# Heavy and light chain mutations on the acidic, tyrosine-bearing face of a PadR family regulator

The binder, an antibody Fv, covers a face of the target built mainly from strands and a connecting loop, with a short stretch of helix at one edge. The target is a PadR family transcriptional regulator from Erysipelotrichales, a member of a family of DNA-binding proteins. The covered face is rich in acidic side chains, with tyrosines among them. Everything below, structures and outcomes alike, is a computed prediction and not a laboratory result.

Target sequence: MIVNDRFFKFEMLILAILSQHDASSEELLASLQSQNILNIKEGQLLTSLYFFLESHLISKYDMYDDIYYHIEKSGLVRLDTLKRQYQQTTEAIEVILNHEK

Starting Fv, heavy then light chain: VH: DVQLQESGPSLVKPSQTLSLTCSVTGDSSKSGYWSWIRKFPGNRLEYMGYVDRDGDTYYNPSLKSRISITRDTSKNQYYLDLNSVTTEDTATYYCANNGPAYWGQGTLVTVSA VL: DIVLTQSPATLSVTPGNSVSLSCRASQSVNNKLHWYQQKSHESPRLLIKFASKLMSGIPSRFSGSGSGTDFTLSINSVETEDFGMYFCQQSQSQPWTFGGGTKLEIK

The predicted pose of the binder on its target:
Amino acid sequence: MIVNDRFFKFEMLILAILSQHDASSEELLASLQSQNILNIKEGQLLTSLYFFLESHLISKYDMYDDIYYHIEKSGLVRLDTLKRQYQQTTEAIEVILNHEK
Amino acid sequence: DVQLQESGPSLVKPSQTLSLTCSVTGDSSKSGYWSWIRKFPGNRLEYMGYVDRDGDTYYNPSLKSRISITRDTSKNQYYLDLNSVTTEDTATYYCANNGPAYWGQGTLVTVSA
Amino acid sequence: DIVLTQSPATLSVTPGNSVSLSCRASQSVNNKLHWYQQKSHESPRLLIKFASKLMSGIPSRFSGSGSGTDFTLSINSVETEDFGMYFCQQSQSQPWTFGGGTKLEIK
């Protein structure tokens, strides 16, 4: 089953993976696609990475002439913010779905 | 293109500190790690450690606190200090970056009395 | 530490013939296995990255295969310039480690 990518906030998931280890776009895509309910395409991933680079949330470097990404302190702060927003959104959805009188 | 060149003494006495310099020419701004690797007599290679763009280091546990790798971005150089050397530290020392995809020419350092 | 065992230690070949060199890891390194060539009086040269990806400028007679723990470097139609030492290296787990090498020599 394919889930709408807006619901999962792929920005948060990309930063979460990078918070655990540096990775190439190929490794990031593989990690995200290993969750069979996620439907991320390479173009969406690359767009997010360009945004993170422009915003100084991540940096990049070459390893074996491949590009690897590293999360910066500002990226870790952004990740924490995204996690809190995701939790707040999930709680609000639960309240609405379980509406009480 | 990136080119690396090691420099330093070829002979060091036991218990002294071995100090080497890696000079980098060309555009190295994309590399995330600047590494030192050594090759012992008998063709055994050992990855010694690195310094990254933020100045953070990784050192092979086999070298413990004997090793220090530092970088001077204004000179486009990085350095190896290996303390308290013994004859077992006799090796050809290479600097390398990009994984290591690019290696210097290597410099033979002999540790003897 | 992940131990990389290369075999054979020495491989004698007549130019024009094909050879395969083995590298076996003590635990999985996924595809993070790289192959280097080192000729006498030269520094190592990276041939193959990530098990099977040929570096720019390396002749197509070189190829790599494998994943996990078992890896092979193949040289199709060995040329005289190919003689020397070959090392595998893993970048899956620190400390990164090298194999003991295979010497490719003329028969």

Numbering runs sequentially along each chain. In the starting model, target Tyr64 sits between the chains, touched by heavy Pro100 and by light His34, Leu46, Lys49 and Phe50. Heavy Asn98 bonds along target residues 63 to 65. Light Lys32, Lys49 and Lys53 pair with target Glu27, Asp66 and Glu26. Each round below mutates the template, meaning the best design so far.

1. Round 1 makes four mutations: heavy arginine 53 to threonine, heavy aspartate 54 to tyrosine, light lysine 49 to glutamine and light phenylalanine 50 to leucine. Arg53 bonds to target Ser59 and the Lys60 backbone, and Asp54 sits near the like-charged Glu72. Lys49 pairs with Asp66 and touches Tyr64, while Phe50 lies against Tyr64 and Tyr68. The set is predicted to bind far more weakly, and the template stands. The model finds no placement it trusts, so no new contacts can be read. Losing the positive charge of Lys49 beside Asp66 may contribute.

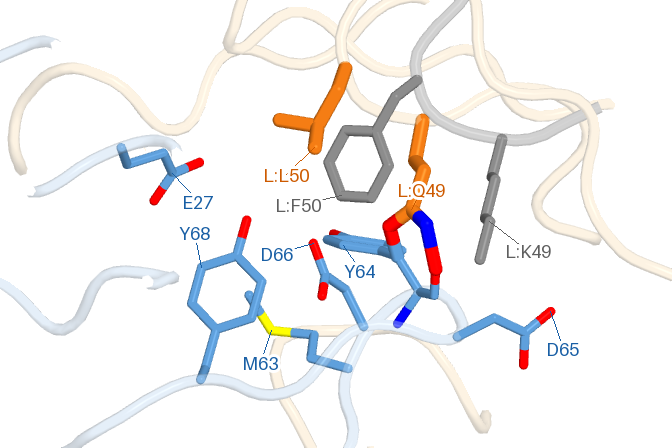
Close-up of light lysine 49 to glutamine and phenylalanine 50 to leucine, old side chains gray, new ones orange, and target residues including Tyr64, Asp66 and Tyr68 blue. Dashes in these pictures mark polar contacts in a single prediction; only those that persist from model to model count as bonds in the text.

2. Round 2 pairs heavy glycine 32 to serine with heavy tyrosine 102 to phenylalanine. Gly32 only brushes target Tyr61 and Asp62; Tyr102 hydrogen-bonds to Asp65 and rests against it. The pair comes out behind in the prediction, so neither mutation is kept. The new pose is too uncertain to interpret, though phenylalanine lacks the hydroxyl needed for a side-chain bond to Asp65, a plausible part of the loss.

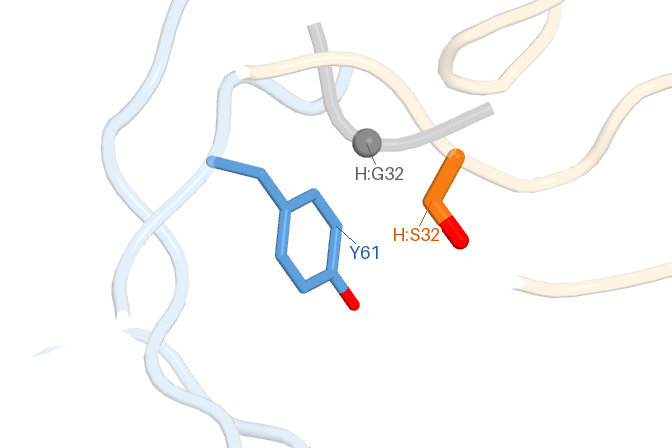
Close-up of heavy glycine 32 to serine, with target Tyr61.

3. In round 3, heavy glycine 32 becomes lysine and heavy glycine 99 becomes valine. Gly32 makes slight contact with Tyr61 and Asp62, while the backbone of Gly99 hydrogen-bonds to target Tyr64. The outcome is a large predicted loss, and the template is unchanged. No reliable binding position emerges. Valine's bulk at 99 may be poorly tolerated, but the pairing leaves lysine 32 unjudged.

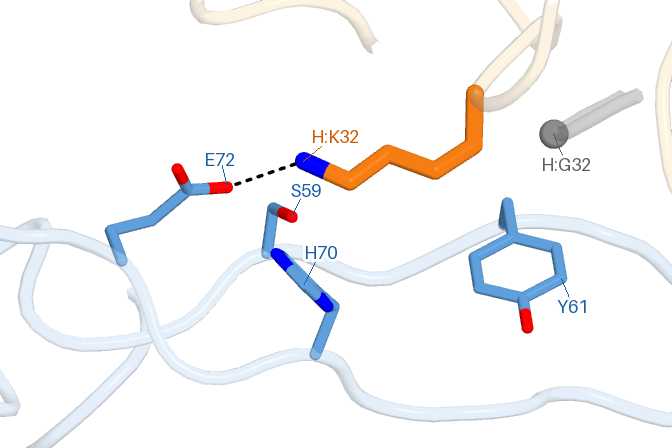
Close-up of heavy glycine 32 to lysine, with target Ser59, Tyr61, His70 and Glu72.

4. Round 4 changes four heavy residues: arginine 53 to proline, aspartate 54 to serine, asparagine 98 to aspartate and proline 100 to serine. Arg53 holds Ser59 and the Lys60 backbone, and Asp54 lies near Glu72. Asn98 bonds to Asp65 and to the backbone of residues 63 to 65, and Pro100 rests against Tyr64. Predicted binding falls sharply; the mutations are dropped. With no dependable pose, the cause stays open, but a negative charge at 98, close to target Asp62 and Asp65, is a likely handicap.

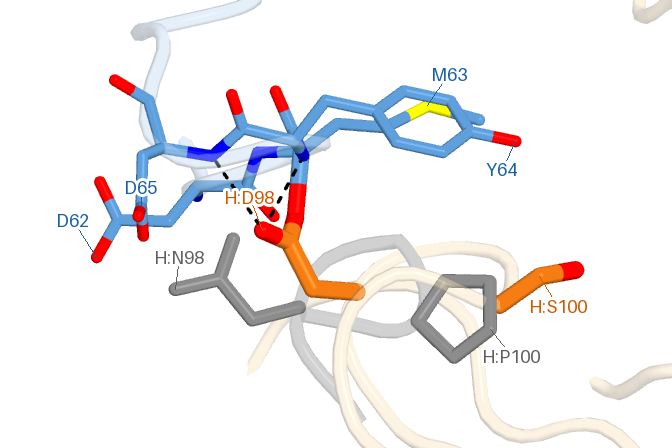
Close-up of heavy asparagine 98 to aspartate and proline 100 to serine, with target Asp62, Met63, Tyr64 and Asp65.

5. Round 5 returns to two glycines, with heavy glycine 32 to aspartate and heavy glycine 99 to asparagine. The first grazes Tyr61 and Asp62; the second offers its backbone to Tyr64. This version is predicted to bind much more weakly, and the template carries on as before. Its placement is not credible enough to list contacts. Aspartate 32 would bring like charge towards Asp62, which probably does not help.

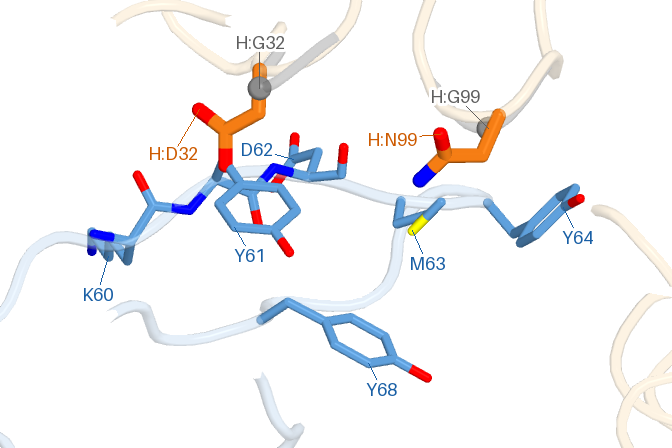
Close-up of heavy glycine 32 to aspartate and glycine 99 to asparagine, laid onto the earlier design's pose, with target Tyr61, Asp62 and Tyr64.

6. Round 6 combines heavy glycine 32 to isoleucine, heavy arginine 53 to glutamate, heavy tyrosine 102 to leucine and light phenylalanine 50 to tyrosine. The old residues brush Tyr61 and Asp62, bond to Ser59 and the Lys60 backbone, bond to Asp65, and lie against Tyr64 and Tyr68, respectively. A large predicted loss follows, and all four are discarded. The model cannot settle the complex. Leucine 102 cannot replace the side-chain hydrogen bond to Asp65, one possible contributor among four.

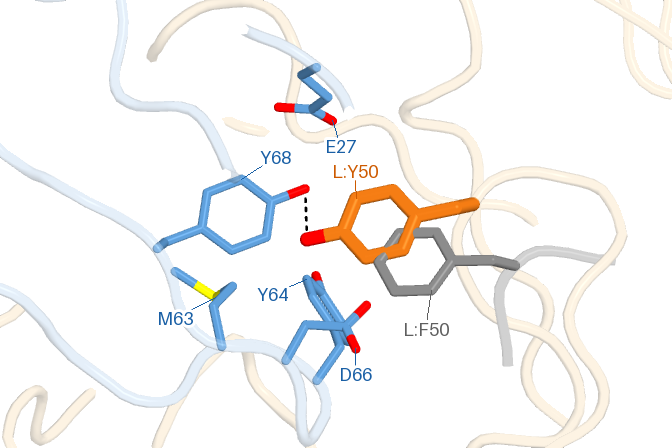
Close-up of light phenylalanine 50 to tyrosine, with target Tyr64, Asp66 and Tyr68.

7. Round 7 takes heavy alanine 101 to leucine and light serine 91 to aspartate. Both old residues have only marginal contact with target Tyr64. The double mutant is behind the template by a plain margin in the prediction, so the template is retained. The modelled pose is not trustworthy. Leucine's greater size may disturb the fit near Tyr64, but the contacts do not settle it.

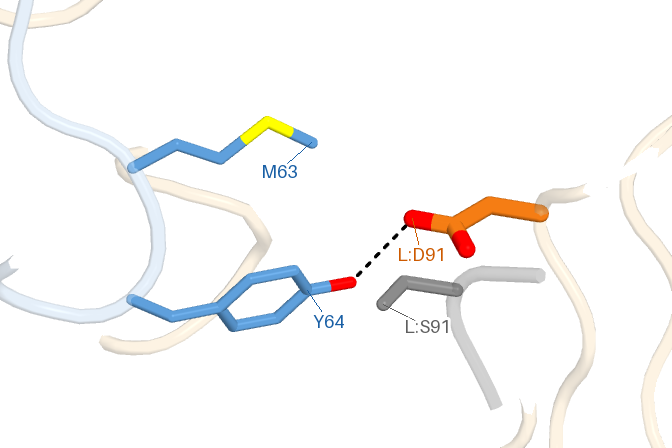
Close-up of light serine 91 to aspartate, with target Met63 and Tyr64.

8. Round 8 joins heavy glycine 32 to proline, heavy aspartate 54 to tyrosine, heavy tyrosine 102 to lysine and light serine 91 to arginine. Gly32 skims Tyr61 and Asp62, Asp54 is near Glu72, Tyr102 bonds to Asp65, and Ser91 just reaches Tyr64. Predicted binding is far weaker, and nothing is carried forward. Again no pose can be relied on. Lysine 102 could in principle still attract Asp65, so the contacts do not explain this result.

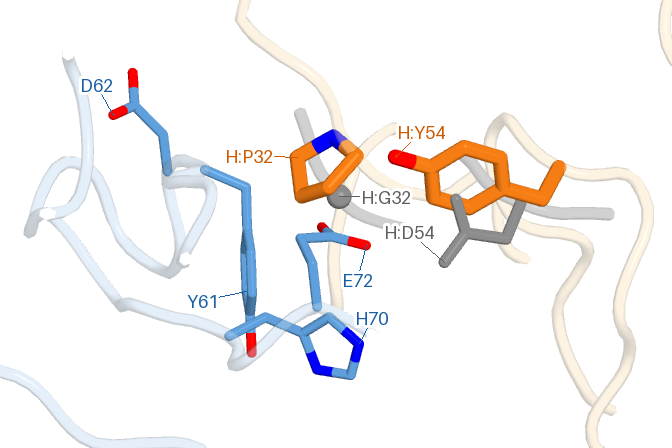
Close-up of heavy glycine 32 to proline and aspartate 54 to tyrosine, laid onto the earlier design's pose, with target Tyr61, Asp62, His70 and Glu72.

9. In round 9, heavy tyrosine 33 becomes phenylalanine and light serine 91 becomes asparagine. Tyr33 hydrogen-bonds to target Asp22 and lies against Tyr61 and Met63; Ser91 has slight contact with Tyr64. The prediction shows a plain loss, leaving the template in place. The new arrangement is unresolved. Phenylalanine keeps the ring but not the hydroxyl, so a missing bond to Asp22 is a reasonable suspect.

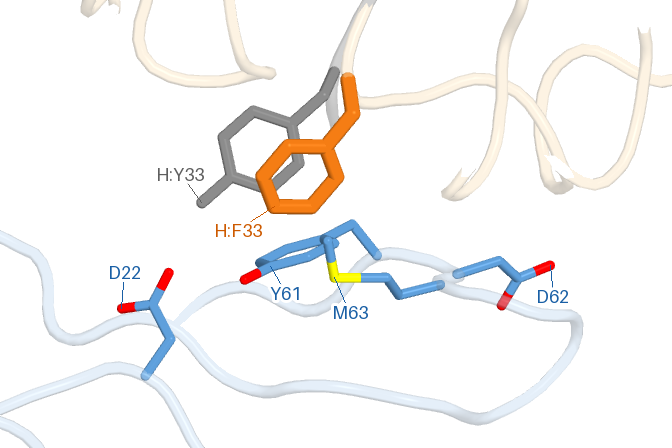
Close-up of heavy tyrosine 33 to phenylalanine, laid onto the earlier design's pose, with target Asp22, Tyr61 and Met63.

10. Round 10 alters heavy tyrosine 33 to leucine, asparagine 98 to leucine, glycine 99 to serine and proline 100 to arginine. These positions supply the Asp22 bond, the bonds along residues 63 to 65, the backbone bond to Tyr64 and contact with Tyr64. The set ranks far behind the template, which remains the reference. No contacts can be assigned with confidence. Leucine 98 cannot make asparagine's side-chain hydrogen bonds, a likely cost.

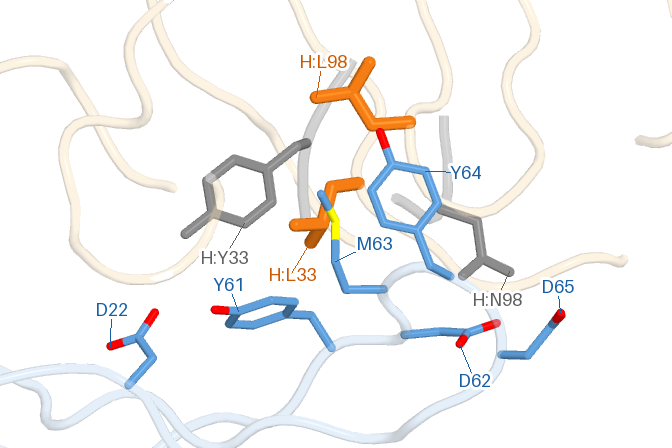
Close-up of heavy tyrosine 33 to leucine and asparagine 98 to leucine, with target Asp22, Asp62, Met63, Tyr64 and Asp65.

11. Round 11 tries heavy serine 29 to aspartate with heavy glycine 32 to arginine. Ser29 has no steady target contact, and Gly32 only brushes Tyr61 and Asp62. Here comes a large predicted gain, and both mutations enter the template. Arg32 now lies against target Tyr61 and His70 and hydrogen-bonds to His70, while Tyr102 no longer rests against Asp65. Arginine's long, polar side chain probably helps; Asp29 still touches nothing, and its share is unknown.

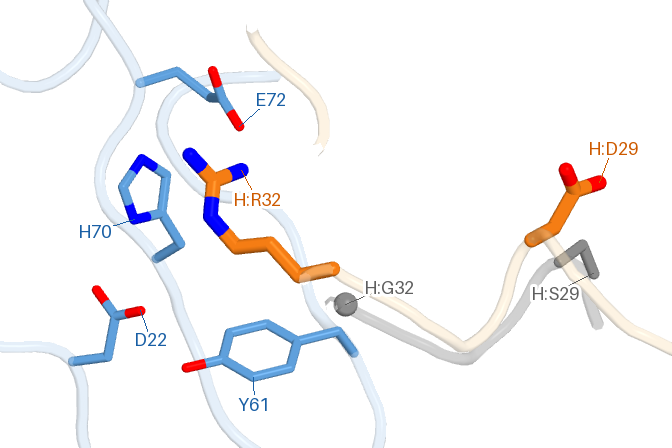
Close-up of heavy serine 29 to aspartate and glycine 32 to arginine, with target Asp22, Tyr61, His70 and Glu72.

12. Round 12 mutates heavy arginine 53 to lysine, asparagine 98 to aspartate, glycine 99 to phenylalanine and proline 100 to asparagine. In this template, Arg53 bonds only to the Lys60 backbone and Pro100 just grazes Tyr64; Asn98 and Gly99 keep their bonds. The group is predicted to bind far more weakly and is rejected. The model offers no firm pose. Phenylalanine's bulk at 99 and aspartate's charge at 98 are both plausible burdens.

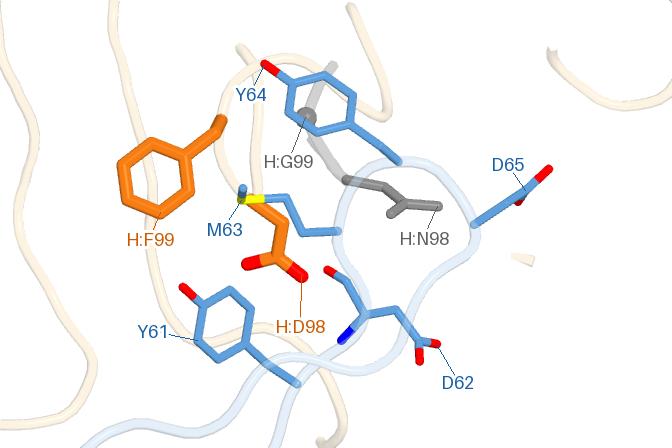
Close-up of heavy asparagine 98 to aspartate and glycine 99 to phenylalanine, with target Asp62, Met63, Tyr64 and Asp65.

13. Round 13 sets heavy serine 31 to aspartate and heavy arginine 32 to serine. Ser31 hardly meets Tyr61; Arg32 holds Tyr61 and His70. The result is a steep predicted loss, so Arg32 stays. Ser32 bonds to the Asp62 backbone instead, and light Trp96 gains contact with Met63, but heavy Arg53 loses its bond to the Lys60 backbone. The shorter serine likely cannot replace arginine's reach to Tyr61 and His70.

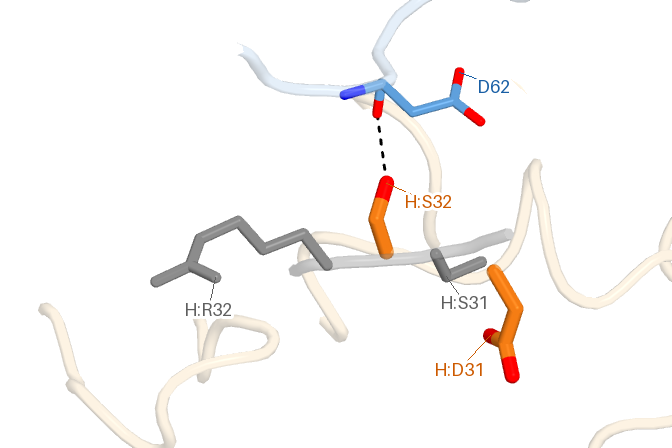
Close-up of heavy serine 31 to aspartate and arginine 32 to serine, the old binder laid onto the new pose, with target Asp62.

14. Round 14 changes heavy arginine 32 to methionine and light lysine 49 to histidine. Arg32 touches Tyr61 and both touches and bonds to His70; Lys49 pairs with Asp66, bonds to the Tyr64 backbone and lies against Tyr64. The pair falls far behind in the prediction, and the template is kept. Met32 still covers Tyr61 and His70 without the hydrogen bond, and His49 keeps only Tyr64. Light Lys53 picks up Asp66, yet heavy Asn98 and Tyr102 lose their bonds to Asp65. Loss of polar and charged pairing is the probable reason.

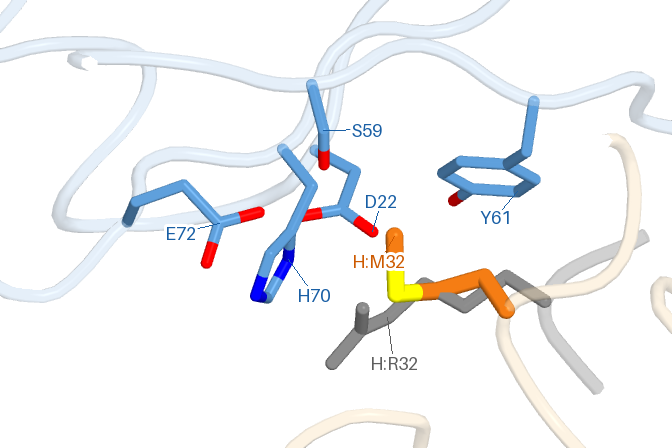
Close-up of heavy arginine 32 to methionine, with target Asp22, Ser59, Tyr61, His70 and Glu72.

15. Round 15 makes four light-chain mutations: asparagine 30 to serine, serine 52 to threonine, leucine 54 to serine and tryptophan 96 to leucine. The first three old residues have no steady target contact, and Trp96 barely meets Met63. The set is predicted to bind more tightly by a plain margin, and all four join the template. None of the new side chains holds the target steadily. Instead, heavy Pro100 and Ala101 settle against Tyr64 and Tyr102 against Asp65, while light His34 loses a hydrogen bond to Tyr64. The effect appears indirect, and the contacts do not show which mutation brings it.

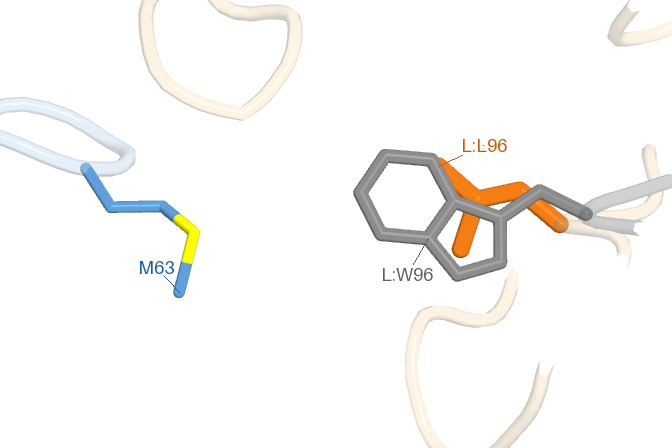
Close-up of light tryptophan 96 to leucine, with target Met63.

16. Round 16 replaces heavy arginine 32 with valine, tyrosine 33 with glycine, arginine 53 with alanine and glycine 99 with glutamine. The old residues hold Tyr61 and His70, bond to Asp22, bond to the Lys60 backbone, and give a backbone bond to Tyr64. Predicted binding drops heavily, and the template survives intact. No convincing pose appears. Three of the four mutations remove side chains that reach the target, which fits the loss without dividing the blame.

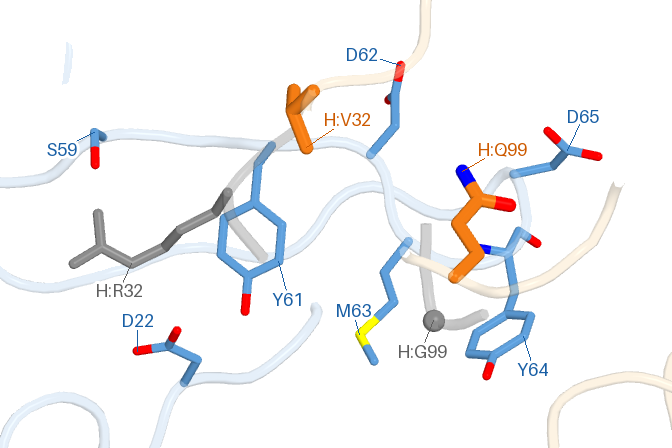
Close-up of heavy arginine 32 to valine and glycine 99 to glutamine, with target Tyr61, Asp62, Met63, Tyr64 and Asp65.

The overall best is therefore the round 15 design, carrying heavy Asp29 and Arg32 and light Ser30, Thr52, Ser54 and Leu96. It is predicted to bind far more tightly than the start, with moderate confidence in its interface.

Final Fv, heavy then light chain: VH: DVQLQESGPSLVKPSQTLSLTCSVTGDSDKSRYWSWIRKFPGNRLEYMGYVDRDGDTYYNPSLKSRISITRDTSKNQYYLDLNSVTTEDTATYYCANNGPAYWGQGTLVTVSA VL: DIVLTQSPATLSVTPGNSVSLSCRASQSVSNKLHWYQQKSHESPRLLIKFATKSMSGIPSRFSGSGSGTDFTLSINSVETEDFGMYFCQQSQSQPLTFGGGTKLEIK

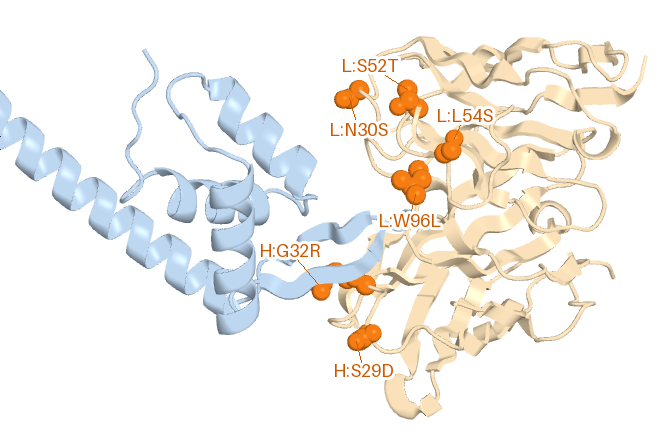
The whole final complex, target pale blue and binder pale orange, with side chains that differ from the start as orange spheres.

What this target wants from a binder, as far as the predictions favor anything, is polar and positive side chains around its acids and a close fit around Tyr64. Every round combines mutations, so these lessons concern positions, not proven single effects.

At heavy 32, arginine is favored, touching Tyr61 and His70; serine, methionine and valine all accompany losses when they replace it. Lysine fails only alongside valine 99, so it is not excluded. Heavy 33 favors tyrosine, which reaches Asp22 and Tyr61. Heavy 98 favors asparagine, a neutral side chain able to hydrogen-bond; avoid aspartate and leucine. Heavy 99 is best left as glycine, since all five larger replacements tried sit in losing sets. Heavy 102 favors tyrosine beside Asp65, and heavy 53 favors arginine, though its evidence is always shared.

On the light chain, keep lysine 49 for Asp66 and Tyr64, and phenylalanine 50 against Tyr64 and Tyr68. Light 91 does best as serine, for reasons the contacts leave unclear. Be wary of added negative charge facing the acidic surface, but do not assume that removing heavy Asp54 from near Glu72 helps: neither tyrosine nor serine there appears in a winning set. Finally, residues away from the contact surface deserve attention, because the light-chain set in round 15 improves the prediction without adding steady contacts of its own.